# A nanobody against a hydrogenase maturation protease

The target was the hydrogenase maturation protease of Candidatus Kryptonia.

Target sequence: MKGNREKNFLIVGVGNVFRGDDAVGILIARFLKRCFKENVKIIGVETSFDELIQFFGDYDLIIFIDAIKSGEKPGKIYRLKFGVDKIPAQLEFFSTHSVGLIEYIEIAKALGKLPKELIIYGIVGKDFDVGSSISSEVRVSCKEIIREILSEIGA

Starting nanobody, numbered sequentially along its chain: QVQLQESGGGLVQPGGSLRLSCAASGRSVDSDPTSWFRQAPGKEREFVATAVFYNGRTFYADSVQGRFTVSRDNAKNTVYLQMNSLKPEDTAVYYCAIHDIDNDDLDADYWGQGTQVTVSS

Structure prediction before any mutation:
Amino acid sequence: MKGNREKNFLIVGVGNVFRGDDAVGILIARFLKRCFKENVKIIGVETSFDELIQFFGDYDLIIFIDAIKSGEKPGKIYRLKFGVDKIPAQLEFFSTHSVGLIEYIEIAKALGKLPKELIIYGIVGKDFDVGSSISSEVRVSCKEIIREILSEIGA
Amino acid sequence: QVQLQESGGGLVQPGGSLRLSCAASGRSVDSDPTSWFRQAPGKEREFVATAVFYNGRTFYADSVQGRFTVSRDNAKNTVYLQMNSLKPEDTAVYYCAIHDIDNDDLDADYWGQGTQVTVSS
């Protein structure tokens, strides 16, 4: 019976559609949701993770997609496996609340609610101004992240 | 301009088979996720299958898993949905779609006009 149980996935796009490159996580989540509708669990989070934390442990894999502020080149992609990869301290994951994405994941860990595997895709943004559209550098990176996610969840 | 045309629908008895075709122009079926959806009267459009031909990944709704198969013919730029062991619940208009991964705002999908599949005794 090895291989009969399919992985249970959750994809979480994080951001704010009204603030330039901070829309990236939400746009990627919307794209993937149009590909699958409800067949794959895909959500966008613009405000709070509070109601989701209790369900994280129900998944084999959770993938977060979030824009980051950094002095690095816009469009740079980080793929970070939580608990395995060292998360550079200088990366500022965009927060939808007073608690950032990394701190929220640490809270979930302390509550014993982590999934078996947790991956964070961070995209270095260029412009976070109200009313701005996605920058060209970030748009190119969206395509790359979508391709990687489609490879990861199709196994 | 991207255009999709479905064909191959029809009337079939329960337990029968049909192969739907989706002929695409304006974009390669290998470039983007390509999906099949269906819509029965009075119901919302329902996911059937998605193929990512460039990496060989395929995804099926639970209701069709093991009965339906997605494939393609690159020379014809055409996607196929092989439907076996058809049930009355499979009765719907079937649509193919290309989800444009290169679109600036990731909000461009291209849809065909649909082809009717009727499974009736």
């Amino acid at each position: 019976m090895k291989g009969n149980r399919e992985k249970n996935f959750l994809i979480v796009g994080v951001g704010n559609v009204f603030r330039g490159d901070d829309a990236v996580g939400i746009l990627i989540a919307r794209f993937l949701k149009r590909c699958f509708k409800e067949n794959v669990k895909i959500i966008g989070v613009e405000t709070s993770f509070d109601e989701l934390i209790q369900f994280f442990g129900d998944y084999d894999l959770i993938i977060f997609i979030d824009a980051i502020k950094s002095g690095e080149k816009p469009g740079k992609i980080y793929r970070l496996k939580f608990g395995v990869d060292k998360i550079p301290a200088q990366l500022e994951f965009f927060s939808t609340h007073s608690v950032g994405l990394i701190e929220y994941i640490e809270i979930a860990k302390a509550l014993g609610k982590l999934p078996k595997e947790l991956i964070i895709y961070g995209i270095v943004g260029k412009d976070f101004d109200v009313g701005s559209s996605i920058s060209s550098e970030v748009r190119v990176s969206c395509k790359e992240i979508i391709r990687e996610i489609l490879s990861e969840i199709g196994a | 301009q991207v255009q999709l045309q479905e064909s191959g629908g029809g009337l079939v008895q329960p337990g029968g088979s049909l192969r739907l075709s989706c002929a695409a122009s304006g974009r390669s079926v290998d470039s983007d996720p390509t999906s099949w959806f269906r819509q029965a009267p009075g119901k919302e459009r329902e996911f059937v299958a998605t193929a990512v031909f460039y990496n060989g990944r395929t995804f099926y709704a639970d209701s069709v898993q093991g009965r339906f198969t997605v494939s393609r013919d690159n020379a014809k730029n055409t996607v196929y949905l092989q439907m076996n062991s058809l049930k009355p619940e499979d009765t719907a208009v079937y649509y193919c779609a290309i989800h444009d991964i290169d679109n600036d705002d990731l909000d461009a999908d291209y849809w065909g006009q649909g082809t009717q599949v009727t499974v009736s005794s």

All structures and outcomes here were computed, with no binding measured in the laboratory.

## CDR3 and the surface around the target's Phe31

The first candidate put glycine in place of the nanobody's Ser35 (CDR1), lysine in place of Arg57 (CDR2) and proline in place of Ile101 (CDR3). Ser35 and Arg57 had hydrogen-bonded to the target's backbone, while Ile101 lay against its Phe31, Lys143 and Ile146. Predicted binding was far worse, and the starting design remained the current lead. No reliable complex emerged, possibly because glycine and proline disturbed the backbone.

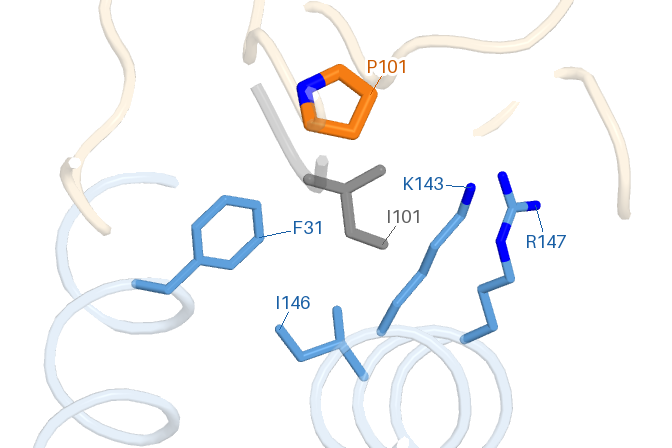
Proline in place of Ile101, overlaid on the earlier pose near Phe31 and Ile146, with the old side chain gray, the new orange and target residues blue. The close-ups each come from a single predicted structure, whose polar contacts are dashed; a bond that most other predictions lack is treated as absent in the text.

Next came valine in place of Ile101 and methionine in place of Phe59, a CDR2 residue touching the target's Phe36, Ile153 and Gly154. This candidate was predicted to bind far worse. Valine kept the same partners, and methionine traded Gly154 for Val40. Less bulk or the missing ring may have loosened the fit.

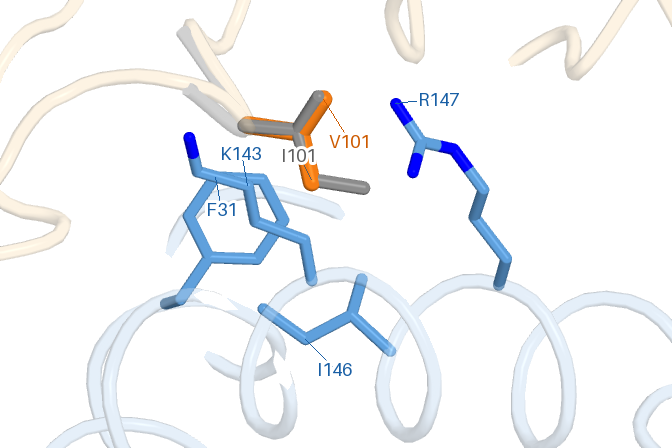
Valine in place of Ile101, beside the target's Phe31 and Ile146.

Leucine in place of Ile101 was paired with tryptophan in place of Asp100, which only grazed the target's Phe31. The pair was predicted to bind much worse. Tryptophan added no contact, leucine lost the target's Lys143, and the nanobody's Asp104 lost its salt bridge to Arg139, suggesting that CDR3 had shifted.

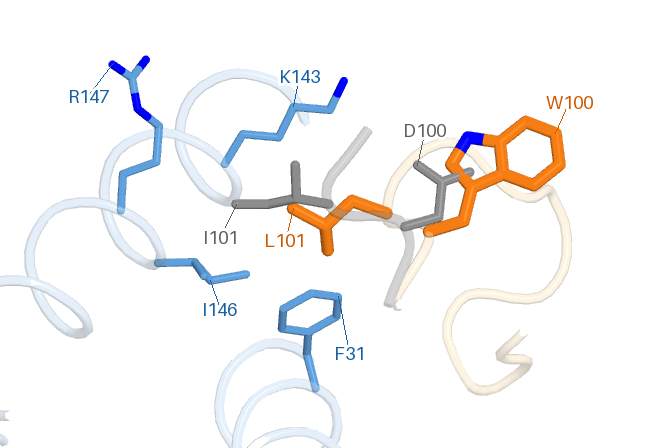
Leucine in place of Ile101 and tryptophan in place of Asp100, with the target's Phe31 and Lys143.

Another candidate carried leucine in place of Asp100 and alanine in place of Asp109, the CDR3 partner of the target's Arg34. Its predicted binding fell sharply. Salt bridges to the target's Arg34, Arg139 and Lys143 all disappeared, so removing acids probably suited this basic surface poorly.

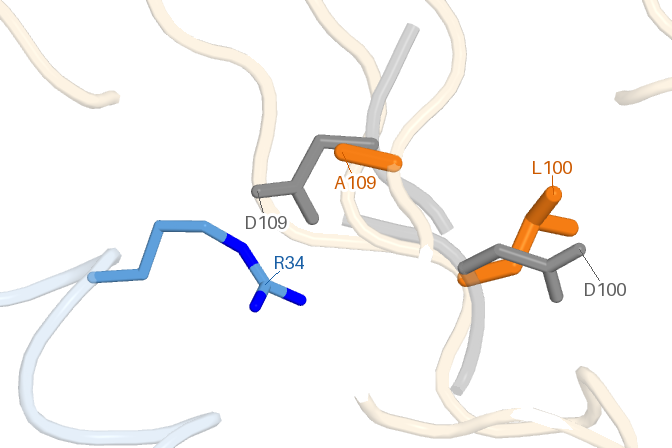
Alanine in place of Asp109 and leucine in place of Asp100, with the target's Arg34.

## CDR2 and the interface rim

Leucine in place of Val52 and tyrosine in place of Asn55 changed CDR2 residues that met the target's Leu150 and Ser151, respectively. Serine in place of Asn103 altered a marginal neighbor of its Arg139. Predicted to bind better, this became the current lead. Leu52 additionally reached the target's Phe36, while Tyr55 covered Leu150 and Ser151 and hydrogen-bonded to the Arg147 backbone. Ser103 made no lasting contact, so fuller CDR2 packing was the likelier explanation.

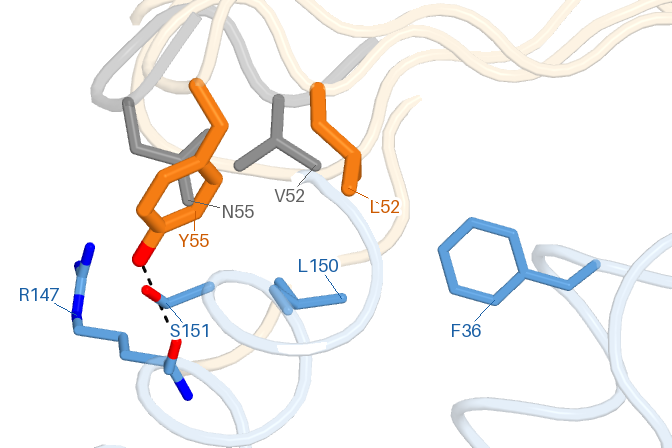
Tyrosine in place of Asn55 and leucine in place of Val52, near the target's Phe36 and Leu150.

Asparagine in place of Asp102 and glycine in place of Asp105 removed the CDR3 partners of the target's Lys143 and Arg139. The candidate was predicted to bind far worse and had no dependable pose. Lost charge pairing or a floppier loop could have been responsible.

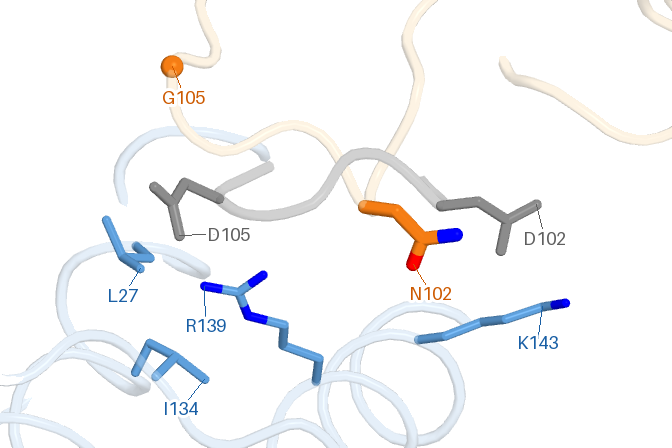
Asparagine in place of Asp102 and glycine in place of Asp105, overlaid on the earlier pose near the target's Arg139 and Lys143.

Arginine in place of Tyr54, by then without a steady contact, accompanied isoleucine in place of Ala108, which brushed the target's Arg34. Predicted binding improved, and both mutations entered the current lead. The contacts did not explain why: Ile108 remained marginal, and Arg54 approached the target's like-charged Arg147.

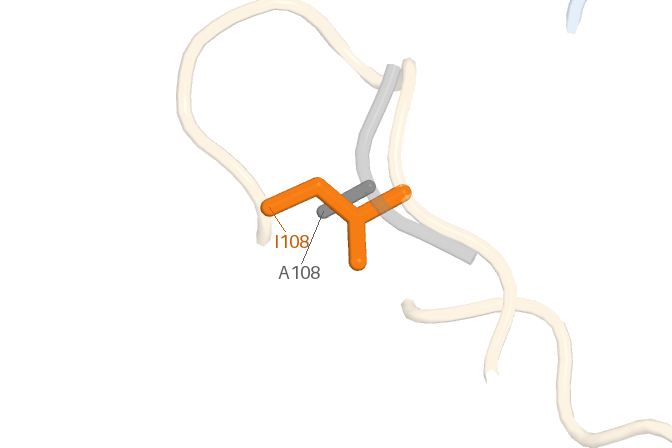
Isoleucine in place of Ala108, with no target residue close enough to draw.

The next candidate had phenylalanine in place of Leu52, leucine in place of Tyr55 and tyrosine in place of the noncontacting Ser103. Leu52 and Tyr55 had together covered the target's Phe36, Leu150, Ser151, Ile153 and Gly154. It was predicted to bind far worse. The new CDR2 residues touched only Arg147 and Leu150, and Tyr55's hydrogen bond was gone, suggesting a poorer fit.

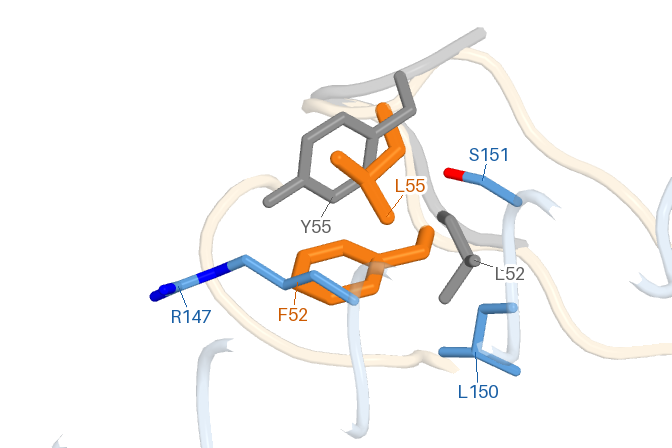
Leucine in place of Tyr55 and phenylalanine in place of Leu52, with the old binder overlaid on the new pose near the target's Arg147 and Leu150.

Histidine in place of Leu52 came with arginine in place of Ser35, now barely meeting the target's Cys35, and asparagine in place of Arg57, which hydrogen-bonded to its Ile153 backbone. Much worse binding was predicted, without a trustworthy pose. Polar groups may have been unwelcome against this largely nonpolar surface.

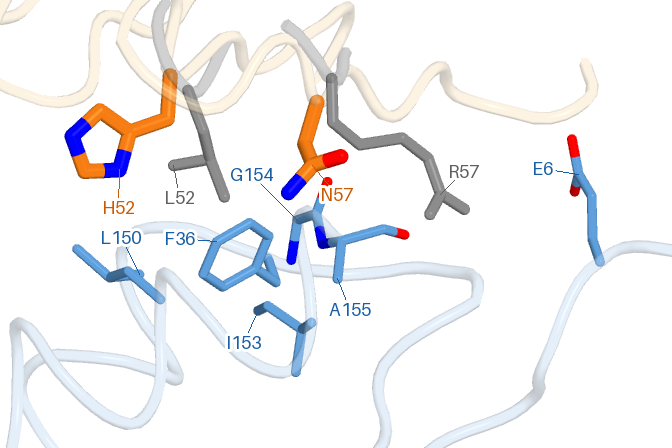
Asparagine in place of Arg57 and histidine in place of Leu52, overlaid on the earlier pose near the target's Phe36 and Ile153.

Phenylalanine in place of Leu52 returned, with serine in place of Asp109, which paired with the target's Arg34. This combination was predicted to bind far worse. Phe52 kept the target's Leu150 but lost Phe36 and Ile153, perhaps because a rigid ring fitted badly. Ser109 offered Arg34 a hydrogen bond but no countercharge.

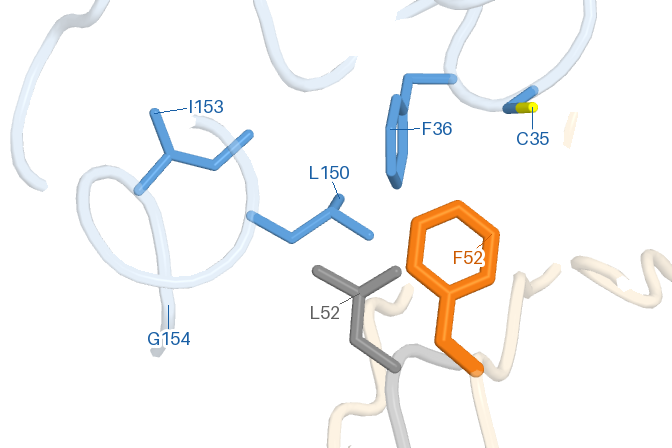
Phenylalanine in place of Leu52, near the target's Phe36 and Leu150.

## The hydrophobic patches and their neighbors

Lysine in place of Tyr55, which covered the target's Leu150, was combined with serine in place of Leu106, a CDR3 residue nestled against its Leu27, Ile28, Phe31 and Ile146. Predicted binding dropped steeply, and no convincing complex formed. Both patches had probably lost useful nonpolar cover.

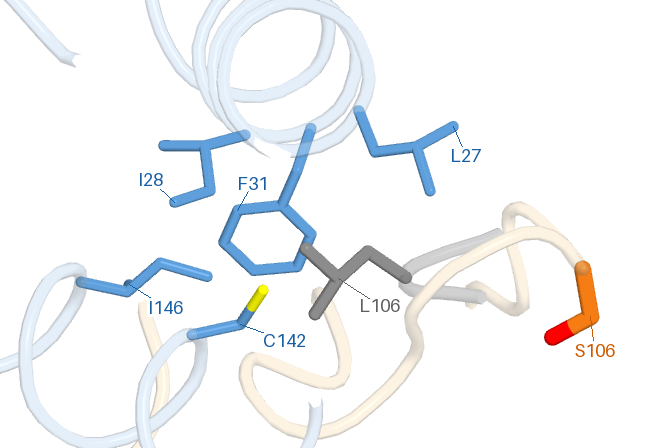
Serine in place of Leu106, overlaid on the earlier pose near the target's Leu27, Ile28 and Phe31.

Valine in place of both Thr34 (CDR1) and Thr58 (CDR2) changed residues with no steady target contact, while tyrosine in place of Asp100 changed one skimming the target's Phe31. The candidate was predicted to bind better and took over as the current lead. None gained a contact, although the framework's Phe37 and Phe47 picked up the target's Lys37 and Glu38. Any benefit was perhaps indirect.

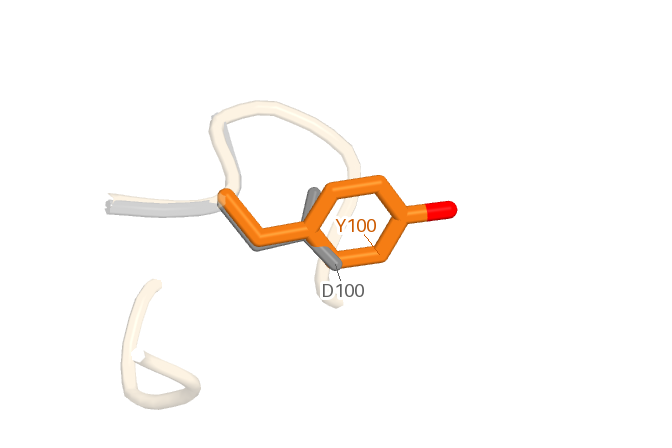
Tyrosine in place of Asp100, with no target residue close enough to draw.

Phenylalanine in place of Leu52 was then joined by leucine in place of Phe59. Both original residues touched the target's Phe36, with Leu52 also meeting Leu150, and Phe59 meeting Asn39 and Ile153. The result was predicted to bind far worse. Phe52 retained only Leu150 and Leu59 only Phe36, suggesting that shape mattered beyond hydrophobicity.

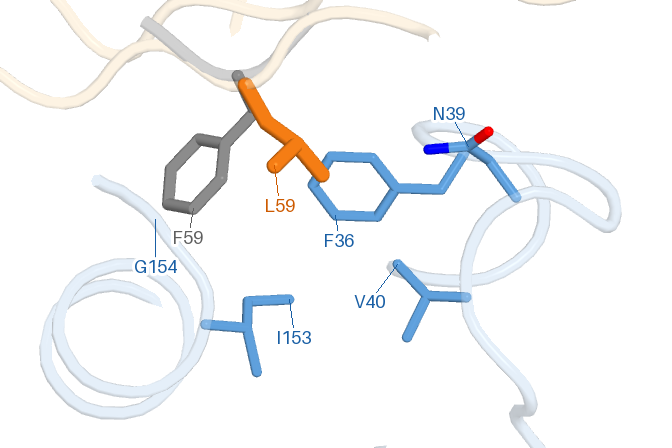
Leucine in place of Phe59, with the old binder overlaid on the new pose near the target's Phe36 and Ile153.

Tryptophan in place of Tyr55 enlarged the ring over the target's Leu150. With it came serine in place of Asp102 and leucine in place of Asp107, by then slight contacts of its Lys143 and Arg34. Binding was predicted to be much worse. Trp55 kept its packing and Leu107 reached the target's Phe31, but Leu106 lost Phe31 and Ile28, and Asp105 lost its salt bridge. CDR3 may have rearranged.

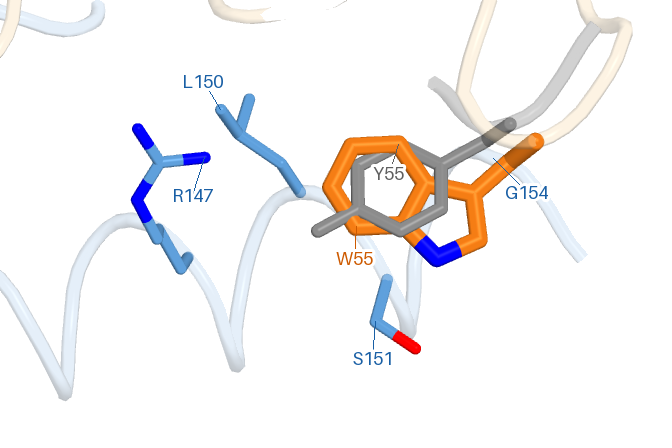
Tryptophan in place of Tyr55, beside the target's Leu150 and Ser151.

## Charged contacts and the CDR3 core

One candidate combined lysine in place of Phe59, serine in place of Asp104 and glutamate in place of Asp109. The originals met the target's Phe36, Arg139 and Arg34, respectively. It was predicted to bind far worse, with no credible pose. Placing a charge against Phe36 was one plausible cause.

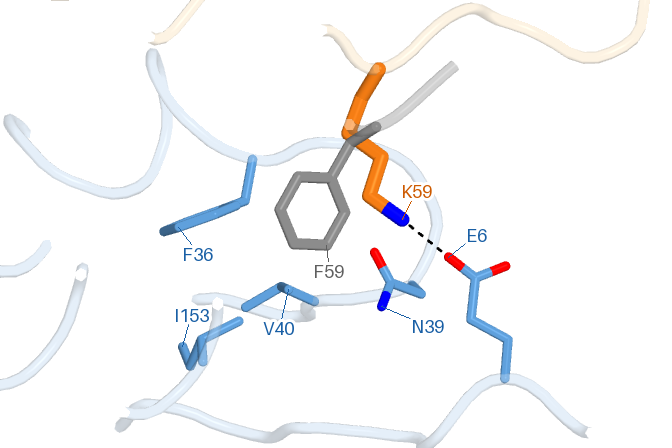
Lysine in place of Phe59, near the target's Phe36 and Ile153.

Leucine in place of Ile101, against the target's Phe31, reappeared with threonine in place of Ser31 (CDR1) and valine in place of Arg57. Ser31's backbone hydrogen-bonded to the target's Arg147, while Arg57 engaged its Glu6 and Ile153. Predicted binding was far worse. Those polar links vanished and Leu101 lost Arg147, all of which may have contributed.

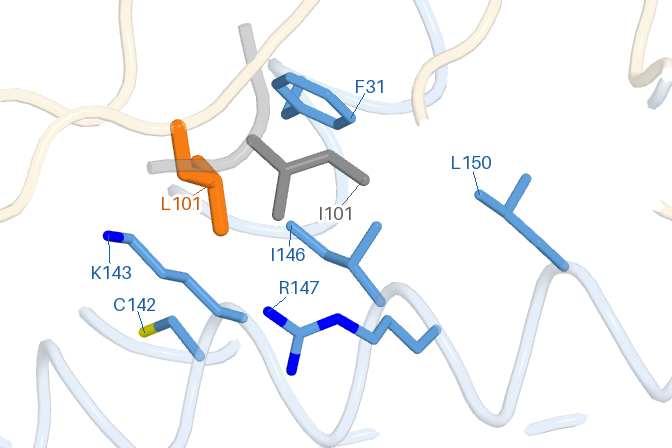
Leucine in place of Ile101, near the target's Phe31 and Arg147.

Leucine in place of Ile101 was also combined with glutamate in place of Asp102, which grazed the target's Lys143, and serine in place of Asp104, whose backbone bonded to its Arg139. This candidate was predicted to bind worse. The contacts gave little explanation, since Leu101 and Ser104 kept their partners and Glu102 gained a salt bridge to the target's Arg147.

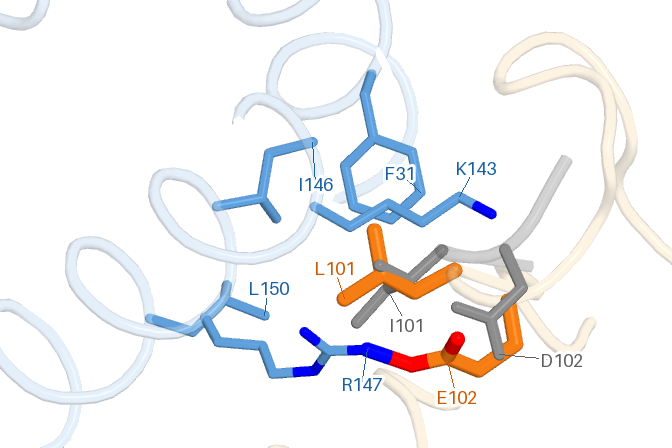
Leucine in place of Ile101 and glutamate in place of Asp102, near the target's Lys143 and Arg147.

Glutamine in place of Ser31, the partner of the target's Arg147, accompanied tryptophan in place of Leu106, on its Phe31 patch. Predicted binding was about the same, so the current lead stood. Trp106 exchanged the target's Leu27 and Ile28 for Cys142 and Lys143, perhaps offsetting the lost Ser31 hydrogen bond and Asp105 salt bridge.

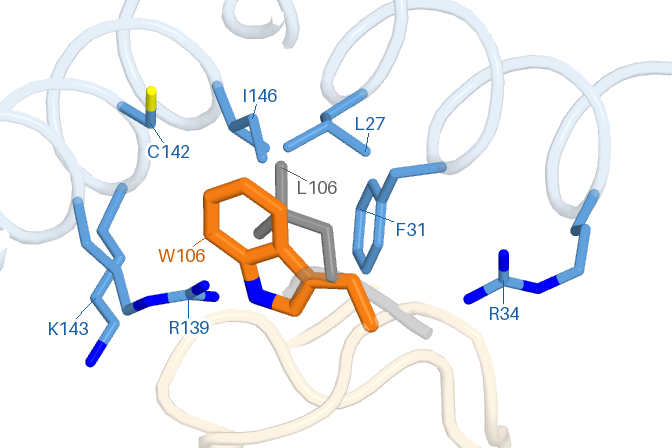
Tryptophan in place of Leu106, near the target's Phe31, Cys142 and Lys143.

## What the target asks of a binder

The best design carried Val34, Leu52, Arg54, Tyr55, Val58, Tyr100, Ser103 and Ile108. It had a confidently modelled interface and was predicted to bind far better than the starting nanobody.

Final sequence: QVQLQESGGGLVQPGGSLRLSCAASGRSVDSDPVSWFRQAPGKEREFVATALFRYGRVFYADSVQGRFTVSRDNAKNTVYLQMNSLKPEDTAVYYCAIHYIDSDDLDIDYWGQGTQVTVSS

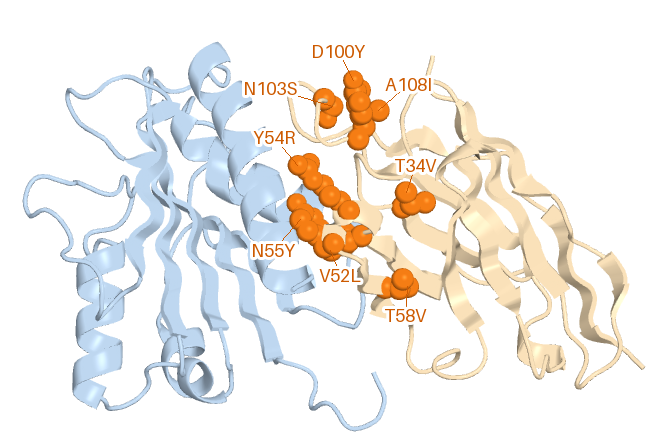
The final complex, with the target pale blue, the nanobody pale orange and mutated side chains as orange spheres.

The predictions favored close nonpolar packing on two patches. Around the target's Phe31 and Ile146, they favored isoleucine at binder position 101 and a large hydrophobic residue at 106. Around its Phe36 and Leu150, they favored leucine at 52, tyrosine at 55 and phenylalanine at 59. At the edges, the binder's Asp105 and Asp109 complemented the target's Arg139 and Arg34, and its Arg57 paired with Glu6.

Because mutations always came in groups, individual effects remained inferences. The pattern argued against polar residues on either patch, phenylalanine at 52, replacing Ile101 or Arg57, and stripping the CDR3 acids that paired with the target's basic residues.